# Reshaping a minibinder for an LVIVD repeat protein

A tyrosine lies on one strand of an LVIVD repeat-containing protein from Flavobacteriaceae, its ring offering a greasy surface and its hydroxyl a hydrogen bond. That protein, or possibly one domain of it, is our target, and the binder is a three-helix design of 71 residues. Every structure and binding effect described here is computed, and none has been measured.

Target sequence: MKKIKLLFFSLTLVGTLSLQSCFYNYYDDDDVPSQPHYSQYQAVIMSRAQLESSIKMTAPKNMIKAGKIYVKDTYIFITDENKGFHIYDNSNPNAPQLTGFLEVPGATDMAIKNNTIYINQAVDLVAVSINNSQVTVHKRIKNTFPQKISPDGWVHYAGENEIIVDWKS

Starting binder: DDDDDDAIVALMFRSFFEKIRRRRRRSSSSAIRREIRRVHRAVMRYLRRKNASSILLDLVSVAFELALRRL

Predicted starting complex, target first:
């Protein structure tokens, strides 16, 4: 009883706030213009089990698509979009050393709070830490984010066990 | 318990972020940013009143922060 009532209250609160903001377009449907059935890109898909076992530390890799940069102490993390994060030891700023790669398929962003790294892994939100080149996943909230849309704007309608981690041409 | 709270949070975020994604096609970034911040404050207030764990509060805050970065 109490947990069910709390669940309804939480869903109603967030839903009501979202609906209040949507009243600006009360009678609008979410129209998506008619589009061709194909994209110039192919979705790269993982099963749920593959996604959840995919986070690991590896030896340094070549950068493919650089993204945002994050600094924590003497370490620098450089996003490689949908692949993970390159890790540099910048204790000597004249000679930053590439020390490894945190492999996180589908990741594009991170936030660091204390010693915990929070990552958007495809549709999931994960909290990880790194110790002695070992990664620990402390918590995963599944299905936090919508599936990735292709770079040219197409939506792939994947099944429940088909998680889009990348789009490539 | 923690699994129930995780499920509630996931359901809320999936629905809300799907709506935000659809609205990006029709609304200005400033309007969407304002809504994200409003919902973020309301959700955090609620979770703090329910004594949610610190890791859950951090995860929720990061989800909203990441949503703002993508605008």
């Amino acid at each position: 009883m109490k947990k069910i009532k709390l669940l309804f209250f939480s869903l109603t609160l967030v839903g009501t706030l979202s609906l209040q903001s949507c009243f600006y377009n009360y009678y609008d449907d979410d129209d998506v213009p008619s589009q061709p059935h194909y994209s110039q890109y192919q979705a790269v898909i993982m099963s749920r089990a593959q996604l959840e076992s995919s986070i690991k530390m590896t030896a340094p890799k070549n950068m493919i698509k650089a993204g945002k940069i994050y600094v924590k102490d003497t370490y620098i993390f450089i996003t490689d979009e949908n692949k993970g994060f390159h890790i540099y030891d910048n204790s000597n700023p004249n000679a930053p050393q590439l020390t490894g790669f945190l492999e996180v398929p589908g990741a594009t962003d991170m936030a660091i709070k204390n010693n915990t790294i929070y990552i958007n892994q495809a549709v999931d939100l994960v909290a990880v830490s790194i110790n002695n080149s070992q990664v620990t996943v402390h918590k995963r909230i599944k299905n936090t984010f919508p599936q990735k849309i292709s770079p040219d704007g197409w939506v792939h309608y994947a099944g429940e066990n088909e998680i889009i981690v990348d789009w490539k041409s | 318990d923690d699994d129930d709270d995780d499920a509630i949070v996931a359901l809320m975020f999936r629905s809300f972020f799907e709506k935000i994604r659809r609205r990006r096609r029709r609304s200005s970034s400033s309007a969407i940013r304002r809504e994200i911040r409003r919902v973020h404050r309301a959700v955090m207030r609620y979770l703090r009143r329910k004594n949610a764990s610190s890791i859950l509060l951090d995860l929720v805050s990061v989800a909203f922060e990441l949503a703002l970065r993508r605008l």

The tyrosine is the target's Y118. Binder helix 3 lies across it and the neighbouring strands, helix 1 runs along the target's loop from N143 to I149, and helices 1 and 2 both touch the target's N-terminal stretch. Each round alters the best design so far and is compared with it. Changes always refer to binder residues.

## What does L59→I do in helix 3?

Predicted affinity falls, so leucine stays. Leucine rests against the target's Y118, L125, K139 and I141, while isoleucine keeps only K139 and I141. Branching closer to the backbone probably leaves it unable to reach across the patch.

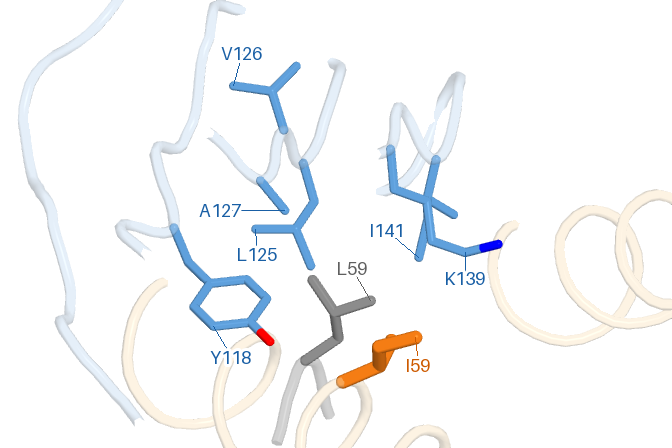
L59→I beside target Y118, L125, K139 and I141, with the old side chain in gray, the new in orange and target residues in blue. Each close-up shows one of several predicted models, with close polar atoms joined by dashes; the text follows the consensus of the predictions, so the two can differ.

## How does R21→E fare in helix 1?

The change is predicted to be harmless, but brings no gain and is not kept. Arginine lies against the target's P146 and I149 and hydrogen-bonds to the backbone of Q147. Glutamate makes no lasting contact, which suggests those interactions are dispensable here.

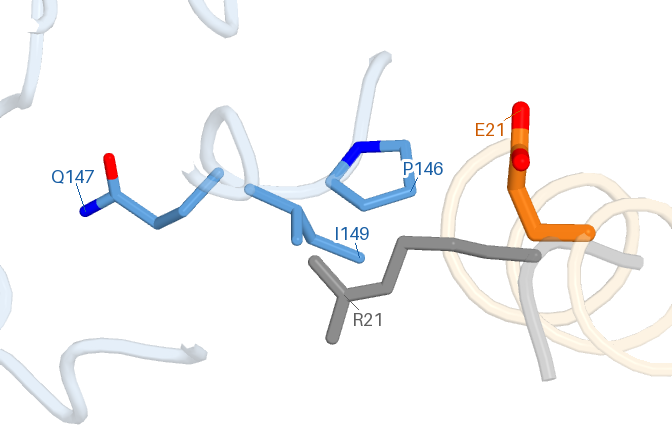
R21→E with target P146, Q147 and I149.

## What about R14→D, F16→W and R22→Q together?

This trio in helix 1 gives a large predicted loss and is dropped. Beforehand, R14 touches target N143, F16 grazes S18, and R22 forms a salt bridge with D30. Afterwards, the binder cannot be placed reliably. Charge reversal, added bulk or the removed bridge could each contribute.

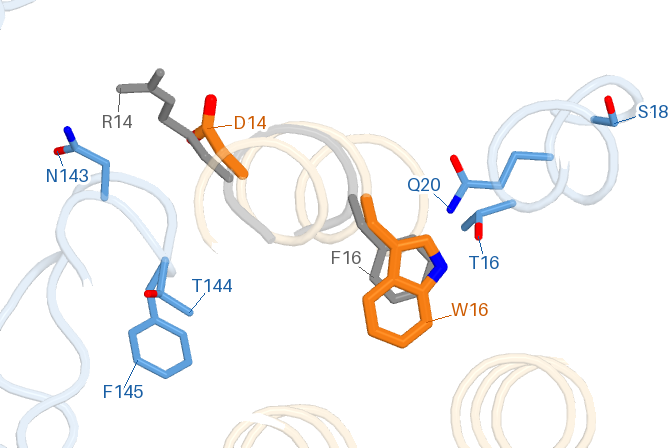
R14→D and F16→W near target S18, N143, T144 and F145.

## Does K19→T matter in helix 1?

Predicted affinity holds level, and lysine remains. The binder shifts, and the shorter, uncharged threonine meets target L17 where lysine met S18. Neither arrangement seems to have an advantage.

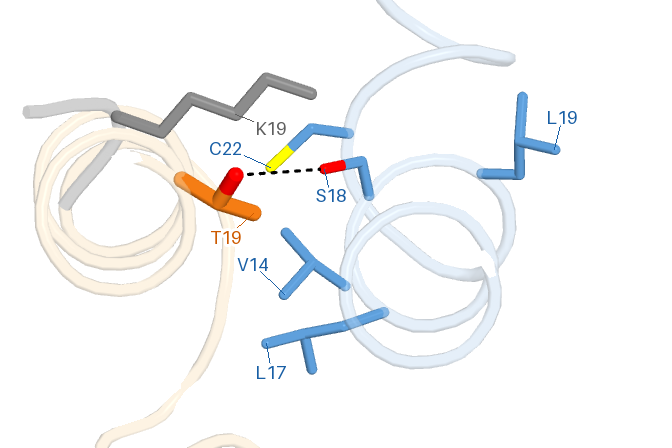
K19→T alongside target L17 and S18.

## What follows from F13→H in helix 1?

Predicted affinity falls sharply, so histidine is set aside. Phenylalanine sits against target T144, which histidine only brushes. The binder moves, its R14 gains a hydrogen bond to target N143, and its F17 loses target F145. The smaller, more polar ring may support this helix's placement less well.

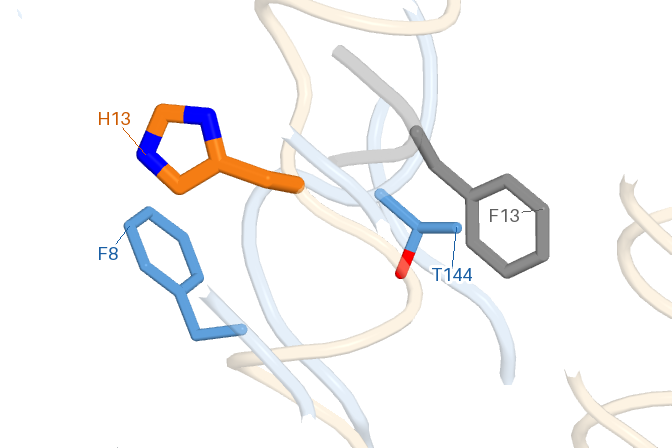
F13→H with target F8 and T144.

## And A42→V in helix 2?

There is neither a predicted gain nor a loss, and alanine stays. Neither side chain holds a contact with the target, so the extra hydrophobic bulk apparently has little to offer.

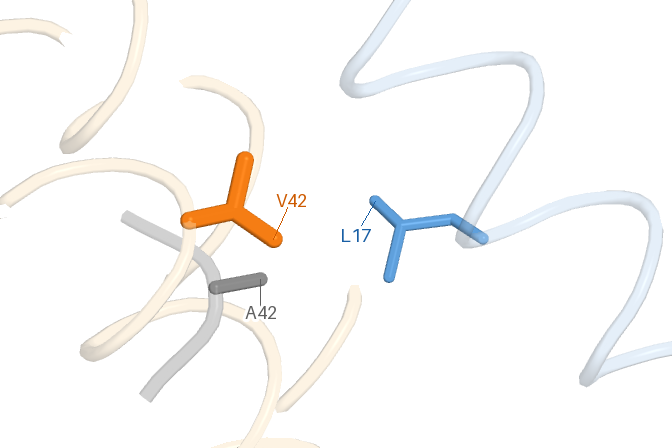
A42→V near target L17.

## What happens with R23→I, just after helix 1?

This loop change is predicted to be harmless and is not adopted. Arginine touches target S21, whereas isoleucine finds no stable partner. That contact appears to count for little.

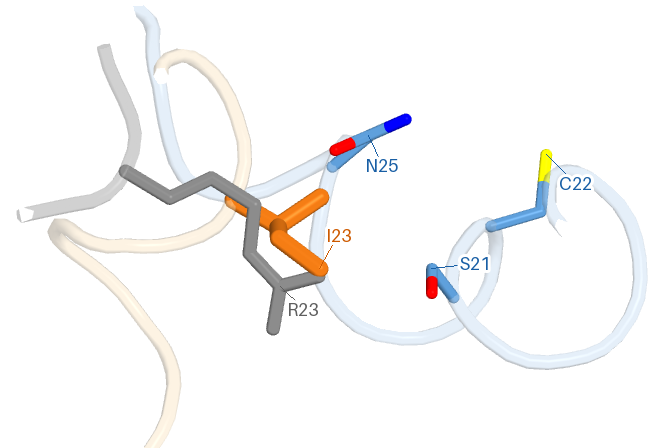
R23→I with target S21, C22 and N25.

## How does L66→F play out in helix 3?

The result is a large predicted gain, making this the best design so far. Leucine touches target D109 and N120. Phenylalanine keeps both and adds M110, A111 and I119. Its broad, flat ring probably covers the strands more fully, outweighing small losses such as the packing of binder R69 against target D109.

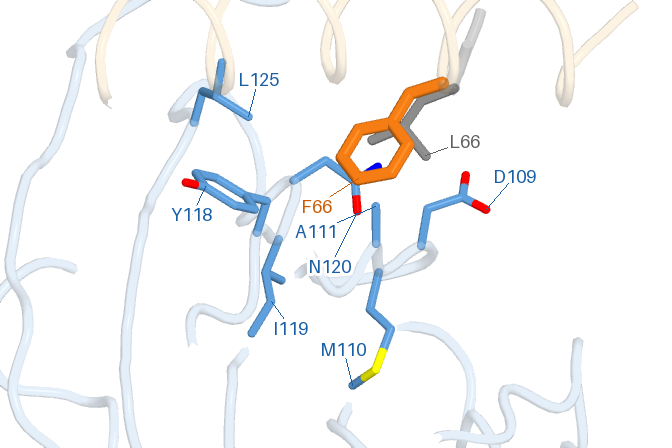
L66→F against target D109, M110, A111, I119 and N120.

## What does L59→M bring to helix 3?

Predicted affinity rises, and methionine is carried forward with F66. It retains leucine's contacts with target Y118, L125, K139 and I141 and extends to V126 and A127. Set beside the isoleucine result, this suggests the patch rewards a long, flexible, unbranched side chain.

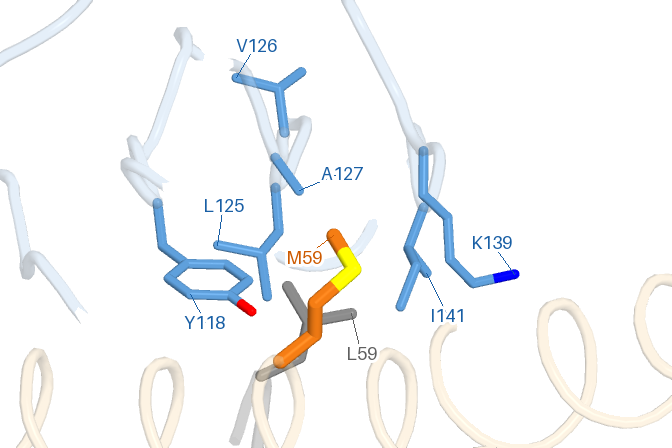
L59→M among target Y118, L125, V126, A127, K139 and I141.

## Does Y46→E make a difference in helix 2?

Predicted affinity is essentially unchanged, so tyrosine stays. It lies against target K5 and F9, and glutamate keeps only F9. An aromatic ring seems unnecessary here.

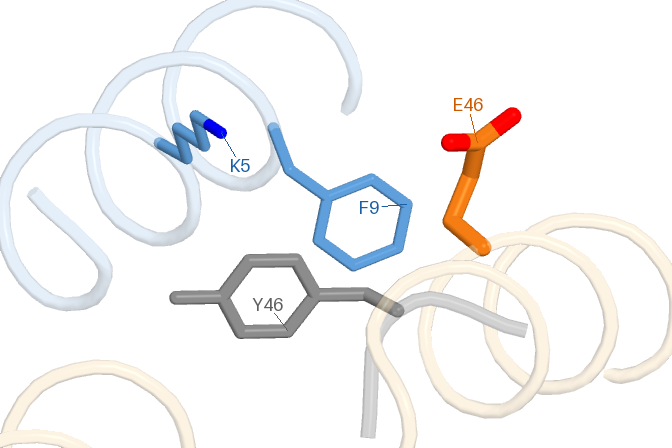
Y46→E beside target K5 and F9.

## What comes of A31→S, V39→L and V62→K?

Together they are predicted to be very harmful, and none is kept. In helix 2, A31 has no lasting target contact and V39 only skims L13. In helix 3, V62 nestles against target A111, K113 and Y118. The variant has no dependable binding position. Putting a long, positive side chain in a snug spot beside target K113 is a plausible cause, but this round cannot separate the changes.

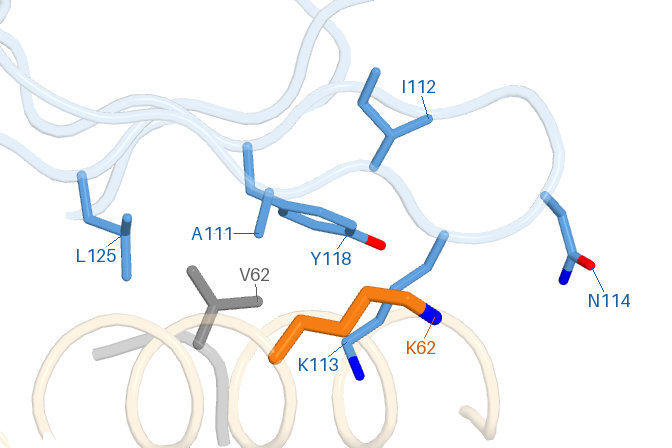
V62→K near target A111, K113 and Y118, with the variant laid onto the earlier design's pose.

## How do D2→E, F13→Y and Y46→E combine?

The set is predicted to be helpful, and all three enter the best design so far. In helix 1, the longer E2 forms a salt bridge with target K139 that aspartate did not, while Y13 only grazes target T144. In helix 2, E46 lets go of target K5 and F9. The binder shifts, bringing its R14 onto target F145 and P146 and its E18 onto P146.

Y46→E was neutral alone, which hints at the other changes without crediting either. Since tyrosine and histidine both loosen the T144 contact, that loosening alone is unlikely to explain the earlier predicted loss with histidine.

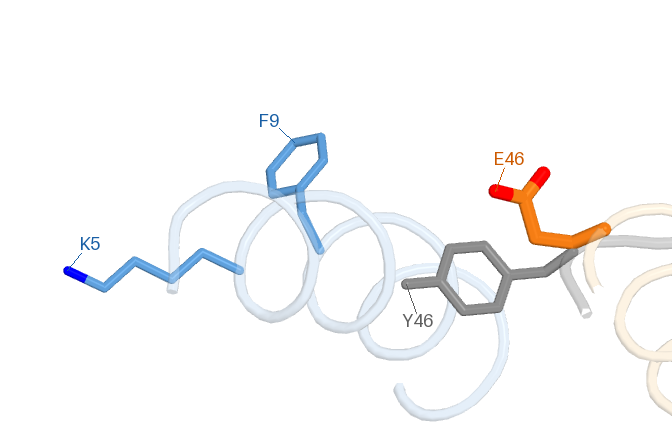
Y46→E, one of this round's changes, with target K5 and F9.

## What does D1→S do at the N-terminus?

It gives a predicted loss, and aspartate remains. Neither residue has a steady hold on the target, yet the binder moves. Its R14 loses a backbone hydrogen bond with target T144, and both R14 and E18 leave target P146. The contacts do not reveal why removing this charge has such reach.

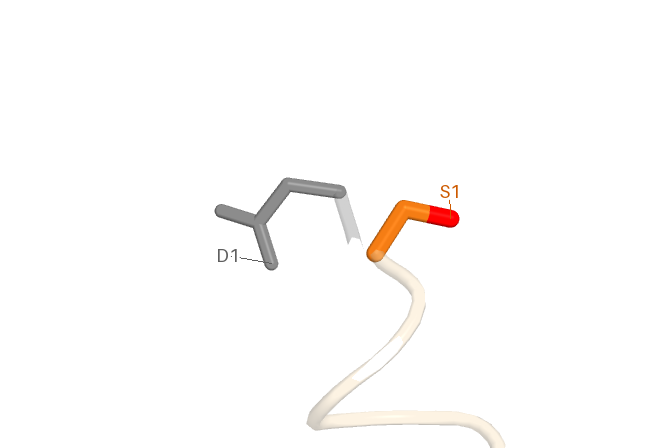
D1→S, with no target residue close enough to draw.

## How does L11→G affect helix 1?

Predicted affinity falls steeply, so leucine is retained. Neither residue has a lasting target contact, but binder R14 comes off target F145 and P146, and binder R25 loses its salt bridge to target D28. Glycine favors helices poorly and offers no side chain for packing, so it may unsettle the helix that presents R14.

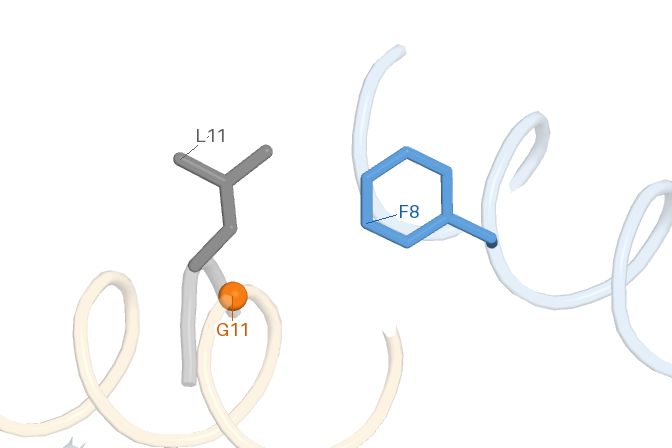
L11→G near target F8.

## What about E18→R in helix 1?

This charge reversal is predicted to be very harmful and is discarded. Glutamate rests on target P146, while arginine finds no partner. Binder R14 also loses its backbone hydrogen bond to target T144 and its packing against F145 and P146. Another positive charge between the binder's R14 and R21 may push these side chains out of position.

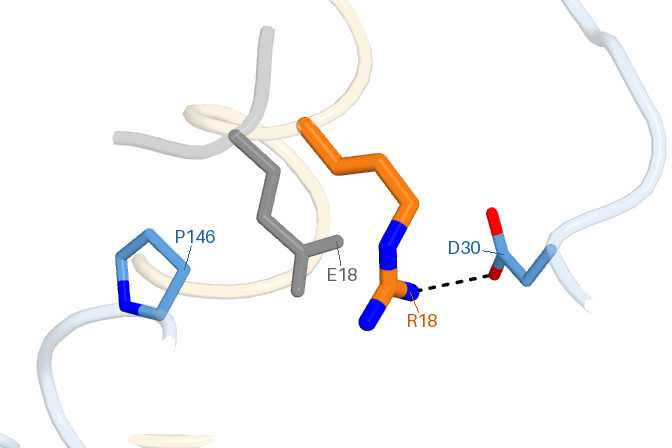
E18→R with target D30 and P146.

## What happens when L11→G, R14→K and E18→R are combined?

The outcome is a large predicted loss, and these helix 1 changes are left behind. G11 just brushes target F8, and R18 lacks glutamate's contact with P146. K14 only skims target N143 and T144, where arginine held T144, F145 and P146. The binder shifts and its R21 leaves that loop too. L11→G and E18→R each give a large predicted loss alone, so lysine's own effect is unknown.

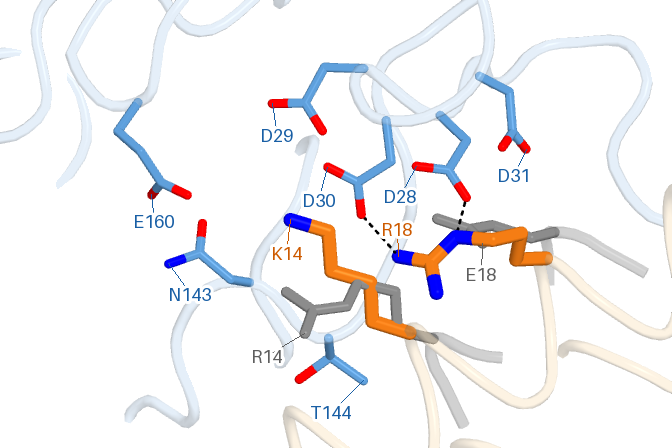
R14→K and E18→R near target D30, N143 and T144, with the old binder laid onto the new pose.

## How does R69→E fare in helix 3?

Predicted affinity drops a long way, and arginine stays. Although close to the target's like-charged K68, arginine forms a salt bridge with D109 and a hydrogen bond to the backbone of M110. Glutamate trades these for a bridge to K68, and binder R14 slips off target F145 and P146. Pairing with D109 and the backbone appears to be worth more than pairing with K68.

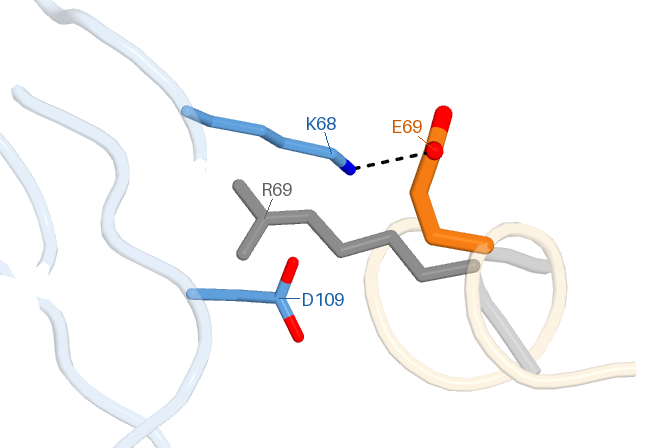
R69→E with target K68 and D109, the old binder laid onto the new pose.

## What does this target want from a binder?

The best design overall carries D2→E, F13→Y, Y46→E, L59→M and L66→F. It shows a large predicted gain over the start, and its interface is modelled with confidence.

Final binder: DEDDDDAIVALMYRSFFEKIRRRRRRSSSSAIRREIRRVHRAVMRELRRKNASSILLDMVSVAFEFALRRL

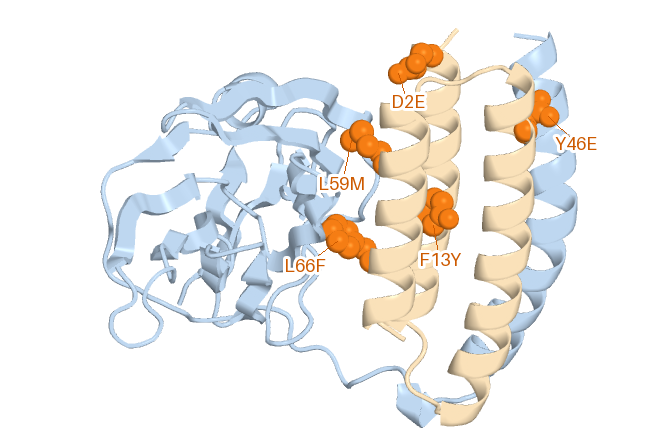
The final complex, with the target in pale blue, the binder in pale orange and side chains that differ from the start as orange spheres.

The predictions favor close hydrophobic packing of helix 3 on the target's strands. That means a broad aromatic ring at binder position 66, over target D109 to A111, and a flexible methionine at 59, reaching target Y118 and L125 to A127. Binder R69 supplies a positive charge for target D109. Between them sits the compact V62, and nearby D58 hydrogen-bonds to target Y118, though neither is tested alone.

In helix 1, the favored arrangement lays R14, F17 and E18 along the target's T144 to P146, with acidic E2 and D6 paired to target K139. It keeps a helix-friendly leucine at 11, phenylalanine or tyrosine at 13, and aspartate at 1. Binder positions 19, 21, 23, 42 and 46 appear tolerant of the changes tried.

The predictions argue against serine at 1, glycine at 11, histidine at 13, arginine at 18, isoleucine at 59 and glutamate at 69. Lysine at 62 and aspartate or lysine at 14 also call for caution, although they appear only in combinations.